# Shaping an antibody interface against a clostridial DUF1858 protein

A surface built from helices and loops poses a mixed chemical problem. On the DUF1858 domain-containing protein from Clostridia, aromatic rings and cysteines lie among charged side chains and exposed backbone groups. A binder must cover the nonpolar patches while supplying partners for the polar atoms it buries.

Target sequence: MVITKNTLMKDIVEFYPEAYEILARFGIKCLACDGMLNNTLEECAAFHKLDLEKLIKELKQLELPKTDKS

Starting antibody Fv: VH: QVQLQESGPGLVKPSETLSLTCTVSGYSINEYANWNWIRQPFGKGLEWMGYINALDRTDFNPSLKNRVTISRDTSKNQFSLKLSSVTAADTAVYYCARGDRDSGMAYWGQGTTVTVSS VL: DIQMTQSPSSLSASVGDRVTITCRASQDIFKYLNWYQQKPGKAPKLLIYYTDSLESGVPSRFSGSGSGTDYTFTISSLQPEDIATYFCQQTLTWPLTFGGGTKLEIK

A model of the two together, with the target as the first chain:
């Protein structure tokens, strides 16, 4: 999937379970407690006063396919 | 210091609407938090009822079958619970609590007992 | 809904004992689990969040661990003031759900 500022938080974590760890590193350690699962990435970052650009950058790493290099 | 305090009637008649208010001090309800209602029937476990946040987004426990409304009064720094069509099964201690991204629910009110009786 | 199965439902132990309480989730909750202490007539008190992070002011004898569906709460050396009911809570998704509780008593 393509992650943008308008992507819903629940869609990101459903498609990329690894996103849970990234969100925890940004301090989101009670995912349902903040009420943001039905919100966009931009809304979540604004609500938590997070750096949206930095958060998107780390989450977009999940879009990268595995390389064939050995 | 963040403090939460529940208030409202302790006795409600069956079929009526239970109405409670949580007054928040030491923190603005317009800031980072999820404002929750949780109840506990006497001698039983905890049941999350729902939340409202600073963006006025709400969600409710489906077990309550759309009987729950949660709202805010920002001028009074309060949020409120309404539970419609109550029965004896709704007799419980009702808590308000602040949820946040960091530690979850660290701040609770002291609880208020609501009895549903004729 | 994510069901939380907590065991045991009650437990008696002596002062100084190591006490262990478990919670099992009906699905993977990715370490989004909190532990609470509740004394009679009081609101729950948060002890541990995100599986193993100790809330400020909570004594170090309390700890948590786990992953996936299986989570454990431990009191390393039971103290008299630890008489309470303990609850787990999953914090992954709505509705937020709690374990059934473990009533802890001193022999």
């Amino acid at each position: 999937m393509v992650i943008t500022k308008n992507t819903l938080m629940k869609d990101i974590v459903e498609f990329y379970p690894e996103a849970y760890e990234i969100l925890a590193r940004f301090g989101i350690k009670c995912l349902a407690c903040d009420g943001m699962l039905n919100n966009t990435l931009e809304e979540c970052a604004a609500f938590h006063k997070l750096d949206l650009e930095k958060l998107i950058k780390e989450l977009k790493q999940l879009e990268l396919p595995k390389t064939d290099k050995s | 210091q963040v403090q939460l305090q529940e208030s409202g009637p302790g006795l409600v008649k069956p079929s009526e609407t239970l109405s409670l208010t949580c007054t928040v001090s030491g923190y603005s309800i317009n800031e980072y938090a999820n404002w929750n209602w949780i109840r506990q029937p006497f001698g039983k476990g905890l049941e999350w009822m729902g939340y409202i946040n600073a963006l006025d987004r709400t969600d409710f426990n489906p077990s309550l079958k759309n009987r729950v409304t949660i709202s805010r009064d920002t001028s009074k720094n309060q949020f409120s619970l309404k539970l419609s069509s109550v029965t004896a099964a709704d007799t419980a201690v009702y808590y308000c609590a602040r949820g946040d991204r960091d530690s979850g629910m660290a701040y609770w009110g002291q609880g208020t007992t609501v009895t549903v009786s004729s | 809904d994510i069901q939380m199965t907590q065991s045991p439902s009650s437990l008696s132990a002596s002062v100084g004992d190591r006490v262990t309480i478990t919670c099992r989730a009906s699905q993977d909750i990715f370490k989004y689990l909190n532990w609470y202490q509740q004394k009679p007539g009081k609101a729950p008190k948060l002890l541990i969040y995100y599986t193993d992070s100790l809330e400020s002011g909570v004594p170090s004898r309390f700890s948590g661990s786990g992953s996936g569906t299986d989570y454990t709460f431990t009191i390393s050396s039971l103290q008299p003031e630890d008489i309470a009911t303990y609850f787990c809570q999953q914090t992954l998704t709505w509705p937020l759900t709690f374990g059934g509780g473990t009533k802890l008593e001193i022999k």

Binder residues are marked HC (heavy chain) or LC (light chain); unmarked residues belong to the target. Numbering runs sequentially along each chain and follows no antibody scheme. All structures and outcomes are computed rather than measured, and each effect is judged at the predicted interface. Every mutant is built from, and compared with, the current lead, which is initially the starting Fv.

## HC Y32->K, LC Y32->D, LC L92->I and LC T93->W

With HC Y32->K, LC Y32->D, LC L92->I and LC T93->W introduced, predicted affinity falls. In the lead, HC Y32 lies against A46, F47 and K49, while LC Y32 covers Y20 and K29 to L31; both hydrogen-bond to target backbone. LC L92 also meets Y20, and LC T93 only grazes the target. The mutant has no reliable pose. Charging two well-packed positions may be costly, but the substitutions cannot be separated, and all are discarded.

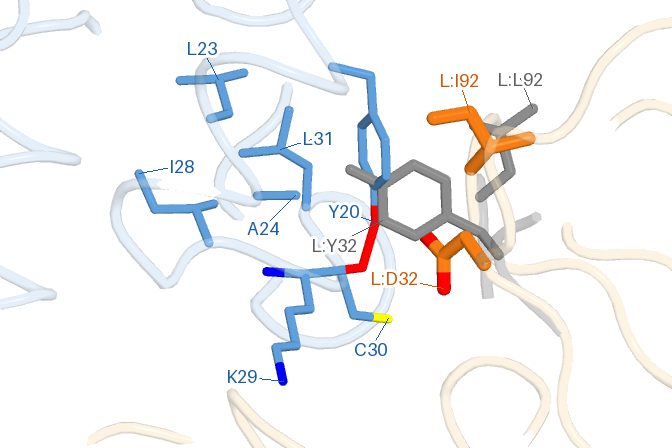
LC Y32->D and LC L92->I near Y20, I28 and K29, with old side chains gray, new ones orange and target residues blue. Throughout, dashed lines are the polar contacts of just the one model drawn; the text follows the consensus of the predictions, so the two can differ.

## LC F30->R

With LC F30->R in place, the binder is predicted to underperform the current lead. The CDR-L1 phenylalanine rests on P17 and Y20, and the arginine mutant cannot be placed with confidence. In this background the ring may help hold the light chain in position, so it stays.

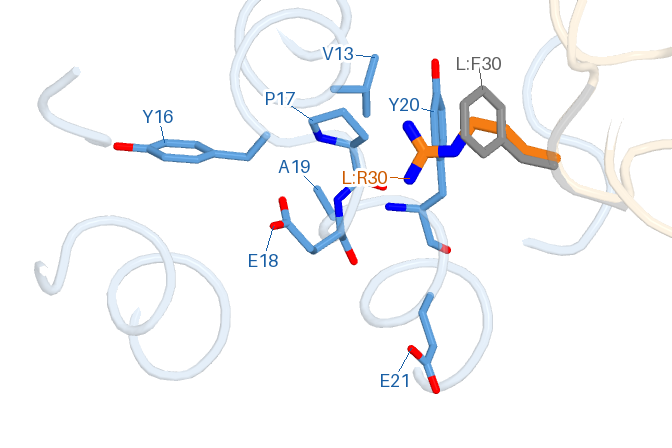
LC F30->R laid onto the earlier design's pose, beside P17, E18, Y20 and E21.

## HC E31->S, HC R57->V, HC D100->S and HC D102->A

With HC E31->S, HC R57->V, HC D100->S and HC D102->A, the modelled hold on the target loosens. All four original residues are charged and make only marginal contact: HC E31 near F47, HC R57 near E43, and the CDR-H3 aspartates near the G27 to C33 stretch. No dependable pose emerges, and such faint contacts do not explain the loss. The lead is retained.

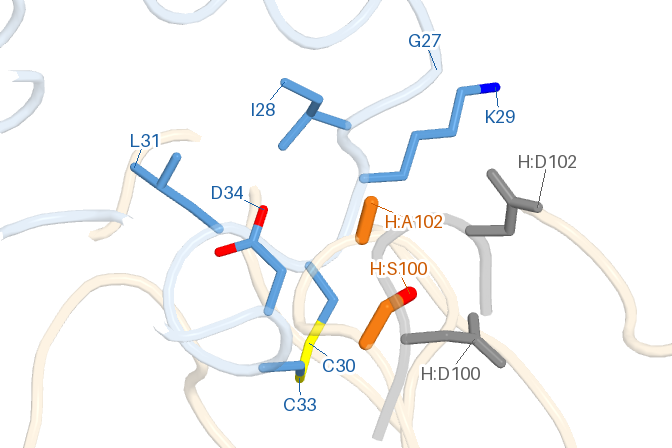
HC D100->S and HC D102->A laid onto the earlier design's pose, near G27, K29, C30 and C33.

## HC R57->N, LC F30->V and LC T91->F

I would count HC R57->N, LC F30->V and LC T91->F as a predicted loss for binding. HC R57 is peripheral, but LC F30 covers P17 and Y20, and LC T91 in CDR-L3 fits against C30 and C33 while its backbone bonds to L31 and A32. A phenyl ring might crowd that close approach, and valine offers less surface than phenylalanine. The uncertain pose leaves both ideas untested, and nothing is carried forward.

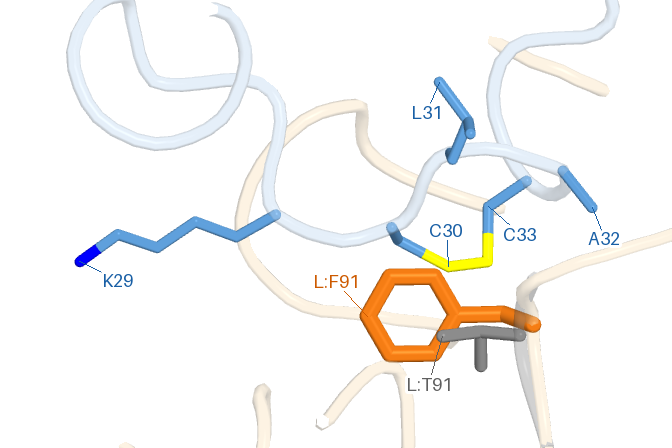
LC T91->F laid onto the earlier design's pose, beside K29 to C33.

## LC Y50->R

Introducing LC Y50->R decreases predicted affinity. The CDR-L2 tyrosine lies against A24 and K29, a suitable setting for a ring that can cover a lysine's aliphatic stem. Arginine would bring a like charge toward K29, a plausible penalty, although the mutant yields no trustworthy pose. Tyrosine is kept.

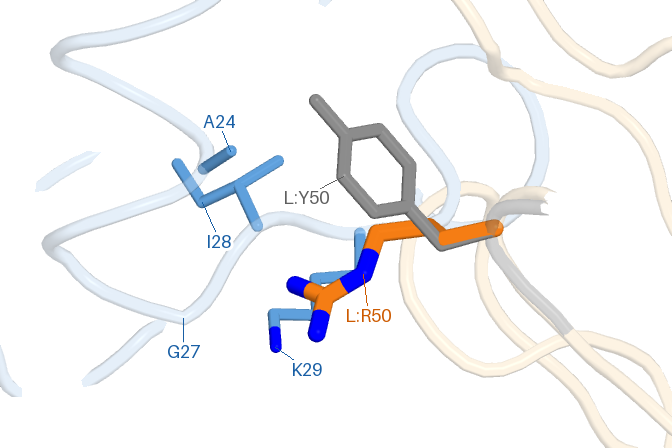
LC Y50->R laid onto the earlier design's pose, near A24 and K29.

## HC Y32->H, HC N34->S, LC Y32->L and LC W94->I

With HC Y32->H, HC N34->S, LC Y32->L and LC W94->I introduced, predicted affinity rises. In CDR-H1, HC H32 concentrates on F47, touching it and bonding to its backbone, where tyrosine bonded to A46. HC S34 keeps the asparagine's hydrogen bond to the C33 backbone but loses the one to A32. LC L32 retains only the Y20 contact, and LC I94 only L37, giving up the tryptophan's hold on A32 and G35.

HC A54 now reaches F47, while LC Y49 loses K29 and LC Y50 loses A24. Lost contacts hardly explain a gain, though smaller side chains may let the Fv seat more comfortably. The set becomes the current lead, with no member individually credited.

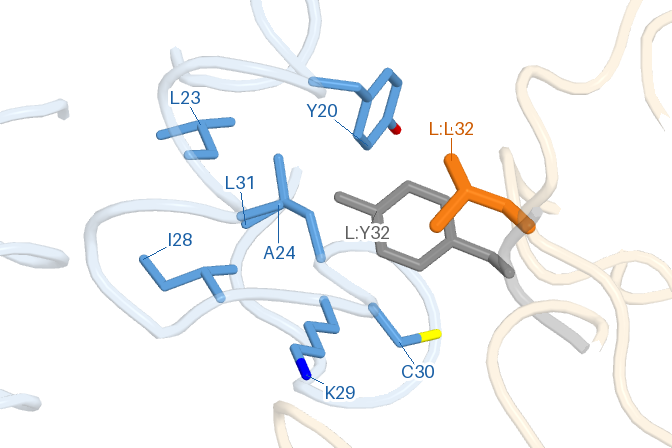
LC Y32->L beside Y20, I28 and K29 to L31.

## LC F30->R in the revised background

With LC F30->R in place, the binder is predicted to outperform the current lead. Phenylalanine here touches only P17, and arginine preserves that contact. The ring's earlier contact with Y20 is already gone, so there may be less to lose than when this substitution was first tried. Nearby E18 and E21 could favor a positive charge, although no salt bridge appears in this model. Arginine is carried forward.

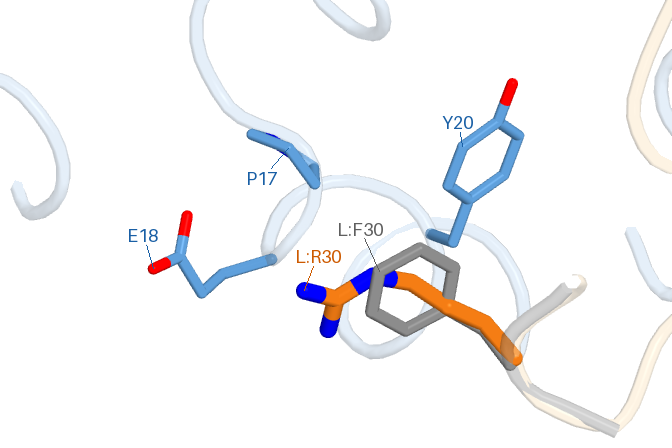
LC F30->R beside P17, E18 and Y20.

## HC H32->Y, HC S34->N and HC R101->K

With HC H32->Y, HC S34->N and HC R101->K, the predicted hold loosens greatly. Two substitutions restore the starting CDR-H1 residues, replacing those that meet F47, C33 and D34. The third alters a CDR-H3 arginine that contacts G27, I28, D34 and H48 and bonds to target backbone. Lysine keeps the charge but lacks the flat, multiply donating guanidinium group. That may matter, but without a credible pose or a single-site mutant the cause remains open. The lead stands.

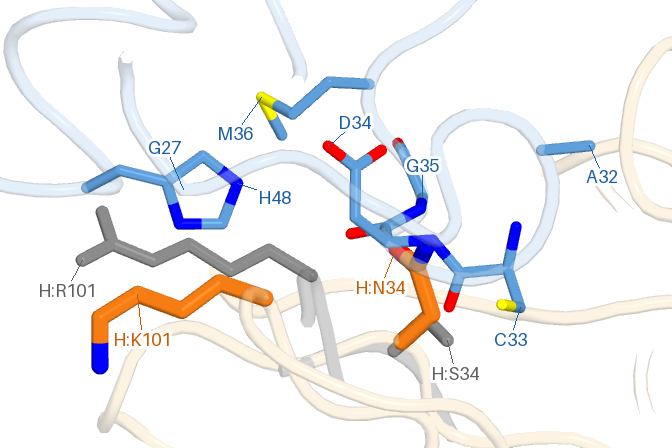
HC R101->K and HC S34->N laid onto the earlier design's pose, near G27, C33, D34 and H48.

## HC S34->G, HC D59->H, LC T93->V and LC I94->V

I would rate HC S34->G, HC D59->H, LC T93->V and LC I94->V as unfavorable for predicted binding. Glycine exchanges the serine's bond to C33 and its packing on D34 for a backbone hydrogen bond with D34. HC H59 still bonds to N38, LC V93 stays marginal, and LC V94 still meets L37. The missing hydroxyl and shorter aliphatic side chain may leave a looser fit. None is adopted.

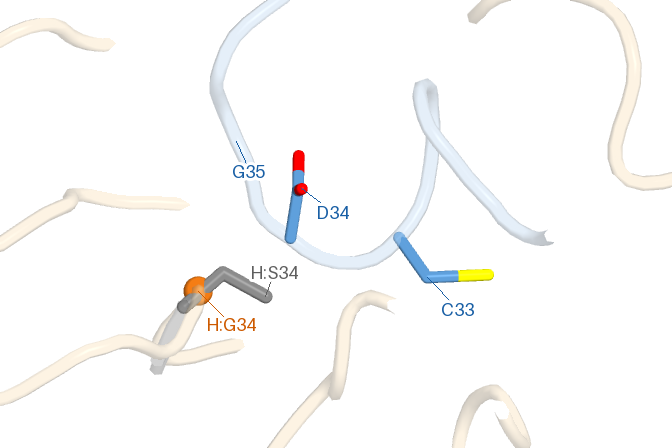
HC S34->G beside C33, D34 and G35.

## HC D102->G, LC R30->L and LC L32->F

Introducing HC D102->G, LC R30->L and LC L32->F sharply decreases predicted affinity. LC L30 touches Y20 where arginine touched P17, and LC F32 extends from Y20 to K29 and C30. HC G102 gains a backbone bond to D34, but neighboring HC R101 loses I28 and its bond to the H48 backbone. Added packing does not rescue the combination, perhaps because glycine loosens CDR-H3 or a useful charge leaves CDR-L1. The lead is unchanged.

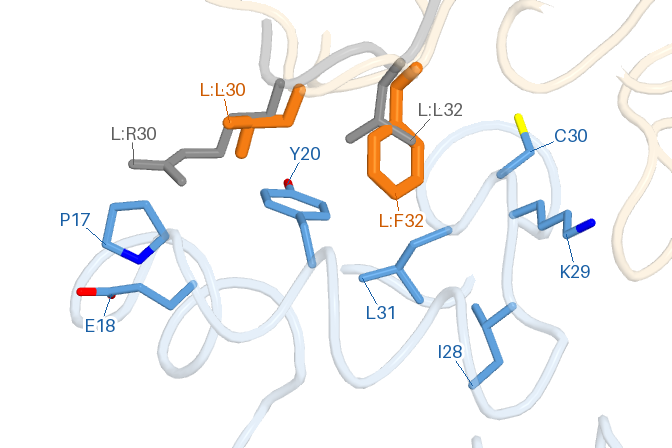
LC L32->F and LC R30->L near P17, Y20, K29 and C30.

## HC G99->P

With HC G99->P introduced, predicted affinity holds roughly steady. Glycine merely brushes C33 and D34, whereas proline settles against C33. HC R101, however, loses I28 and its backbone bonds to K29 and C30, and approaches the like-charged K49. New packing and a rearranged CDR-H3 appear to offset each other, and the substitution is not kept at this stage.

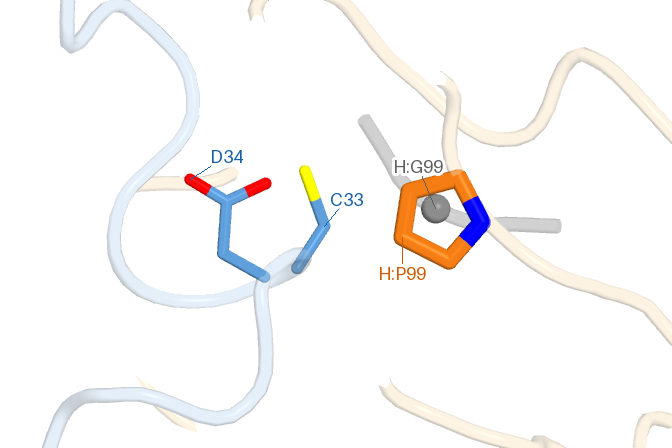
HC G99->P beside C33 and D34.

## HC A54->S, HC G99->P and LC L92->F

With HC A54->S, HC G99->P and LC L92->F in place, the binder is predicted to outperform the current lead. HC S54 has less contact with F47 than alanine did, and LC F92 keeps the leucine's packing and backbone hydrogen bond with Y20. Proline again meets C33, and HC R101 again releases I28, K29 and C30.

This time HC Y51 bonds to the G35 backbone and HC D102 to H48, although the aspartate also nears the like-charged D34. Since proline alone is neutral, the gain seems to require at least one companion substitution. All three are carried forward.

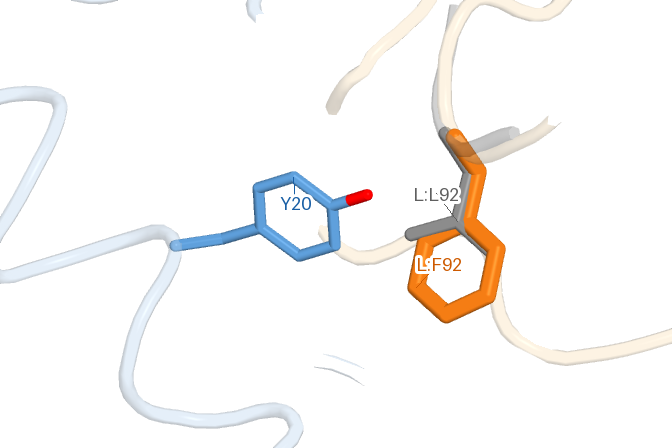
LC L92->F beside Y20.

## HC N53->T, LC T91->L and LC T93->M

With HC N53->T, LC T91->L and LC T93->M, the modelled hold loosens. The CDR-H2 asparagine bonds to N39 and the G35 backbone, whereas threonine only rests on G35. LC L91 still meets C30, and LC M93 reaches E14. HC S34 gains backbone bonds and LC L32 reaches C30, but HC L55 loses E43, HC D102 loses H48 and HC M105 loses C33. Weaker heavy-chain anchoring plausibly outweighs the gains, and the set is discarded.

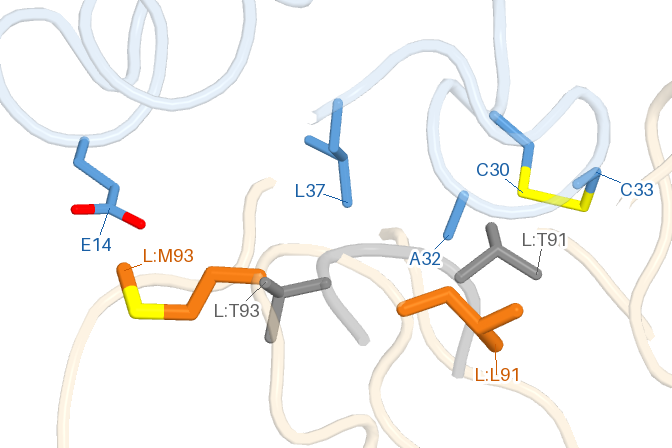
LC T91->L and LC T93->M near E14, C30, A32 and L37.

## HC R57->N

I would call HC R57->N neutral for predicted binding. Asparagine gives up the arginine's salt bridge with E43, but keeps the hydrogen bond to the N38 backbone and nestles against N38 and N39. The ion pair therefore appears replaceable. With no clear gain, arginine stays.

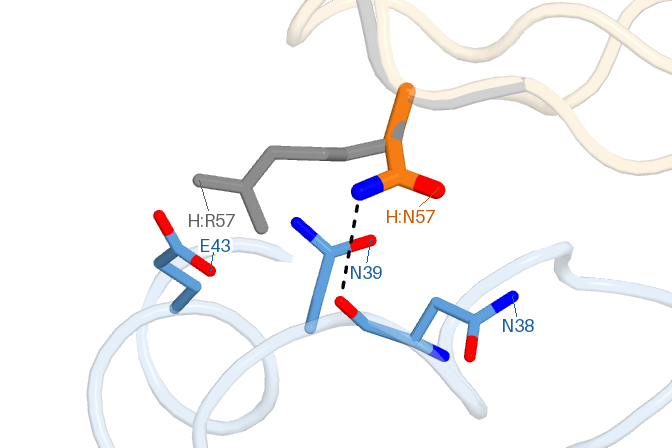
HC R57->N beside N38, N39 and E43.

## HC H32->Y, HC S54->G and LC F92->L

Introducing HC H32->Y, HC S54->G and LC F92->L leaves predicted affinity essentially unchanged. Tyrosine covers F47 as histidine does, leucine preserves both interactions with Y20, and glycine loses only a faint contact. HC R101 gains F47 and H48, LC R30 trades E18 for Y20, and HC D102 no longer sits close to D34. These positions seem tolerant, at least in combination, and the lead is retained.

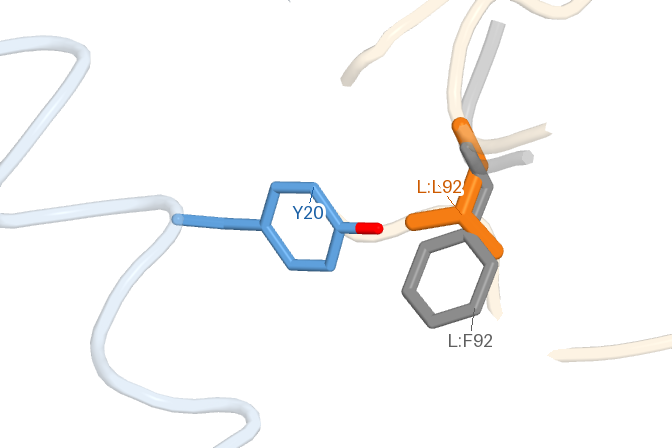
LC F92->L beside Y20.

## The final design and the preferences of the site

The best design carries HC Y32->H, HC N34->S, HC A54->S, HC G99->P, LC F30->R, LC Y32->L, LC L92->F and LC W94->I. It is predicted to bind far better than the starting Fv, although its modelled interface is only moderately confident.

Final sequence: VH: QVQLQESGPGLVKPSETLSLTCTVSGYSINEHASWNWIRQPFGKGLEWMGYINSLDRTDFNPSLKNRVTISRDTSKNQFSLKLSSVTAADTAVYYCARPDRDSGMAYWGQGTTVTVSS VL: DIQMTQSPSSLSASVGDRVTITCRASQDIRKLLNWYQQKPGKAPKLLIYYTDSLESGVPSRFSGSGSGTDYTFTISSLQPEDIATYFCQQTFTIPLTFGGGTKLEIK

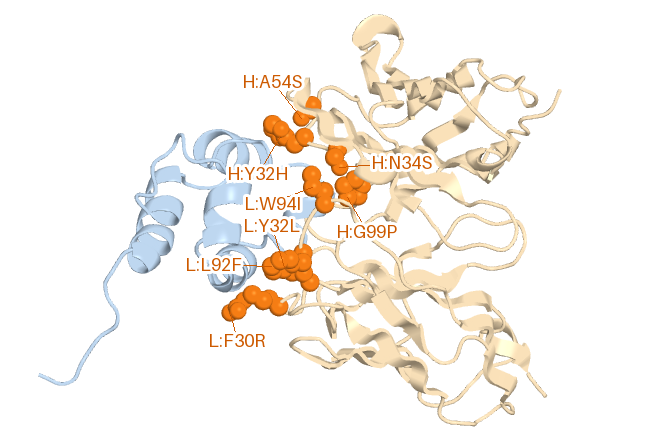
The whole final complex, with the target pale blue, the binder pale orange and side chains that differ from the start as orange spheres.

On the light chain, the predictions favor nonpolar cover for Y20, from leucine at LC 32 and leucine or phenylalanine at LC 92. They also favor tyrosine at LC 50 over A24 and K29, compact threonine at LC 91 against C30, and isoleucine at LC 94 against L37. Arginine at LC 30, which forms a salt bridge with E21 in the final model, helps only once the surrounding interface has changed.

On the heavy chain, the favored arrangement places a ring at HC 32 against F47, with HC P99 and HC M105 against C33. Polar side chains serve the adjoining loop: HC S34 bonds to C33, HC Y51 and HC N53 to G35, and HC R57 and HC D59 to N38. In CDR-H3, HC D102 spans G27, I28, C30 and H48.

The predictions argue against arginine at LC 50, beside K29. More tentatively, because the evidence comes from combined substitutions, they disfavor bulk at LC 91, charge at position 32 of either chain, removal of the polar groups at HC 34 and HC 53, and replacement of HC R101 or HC D102.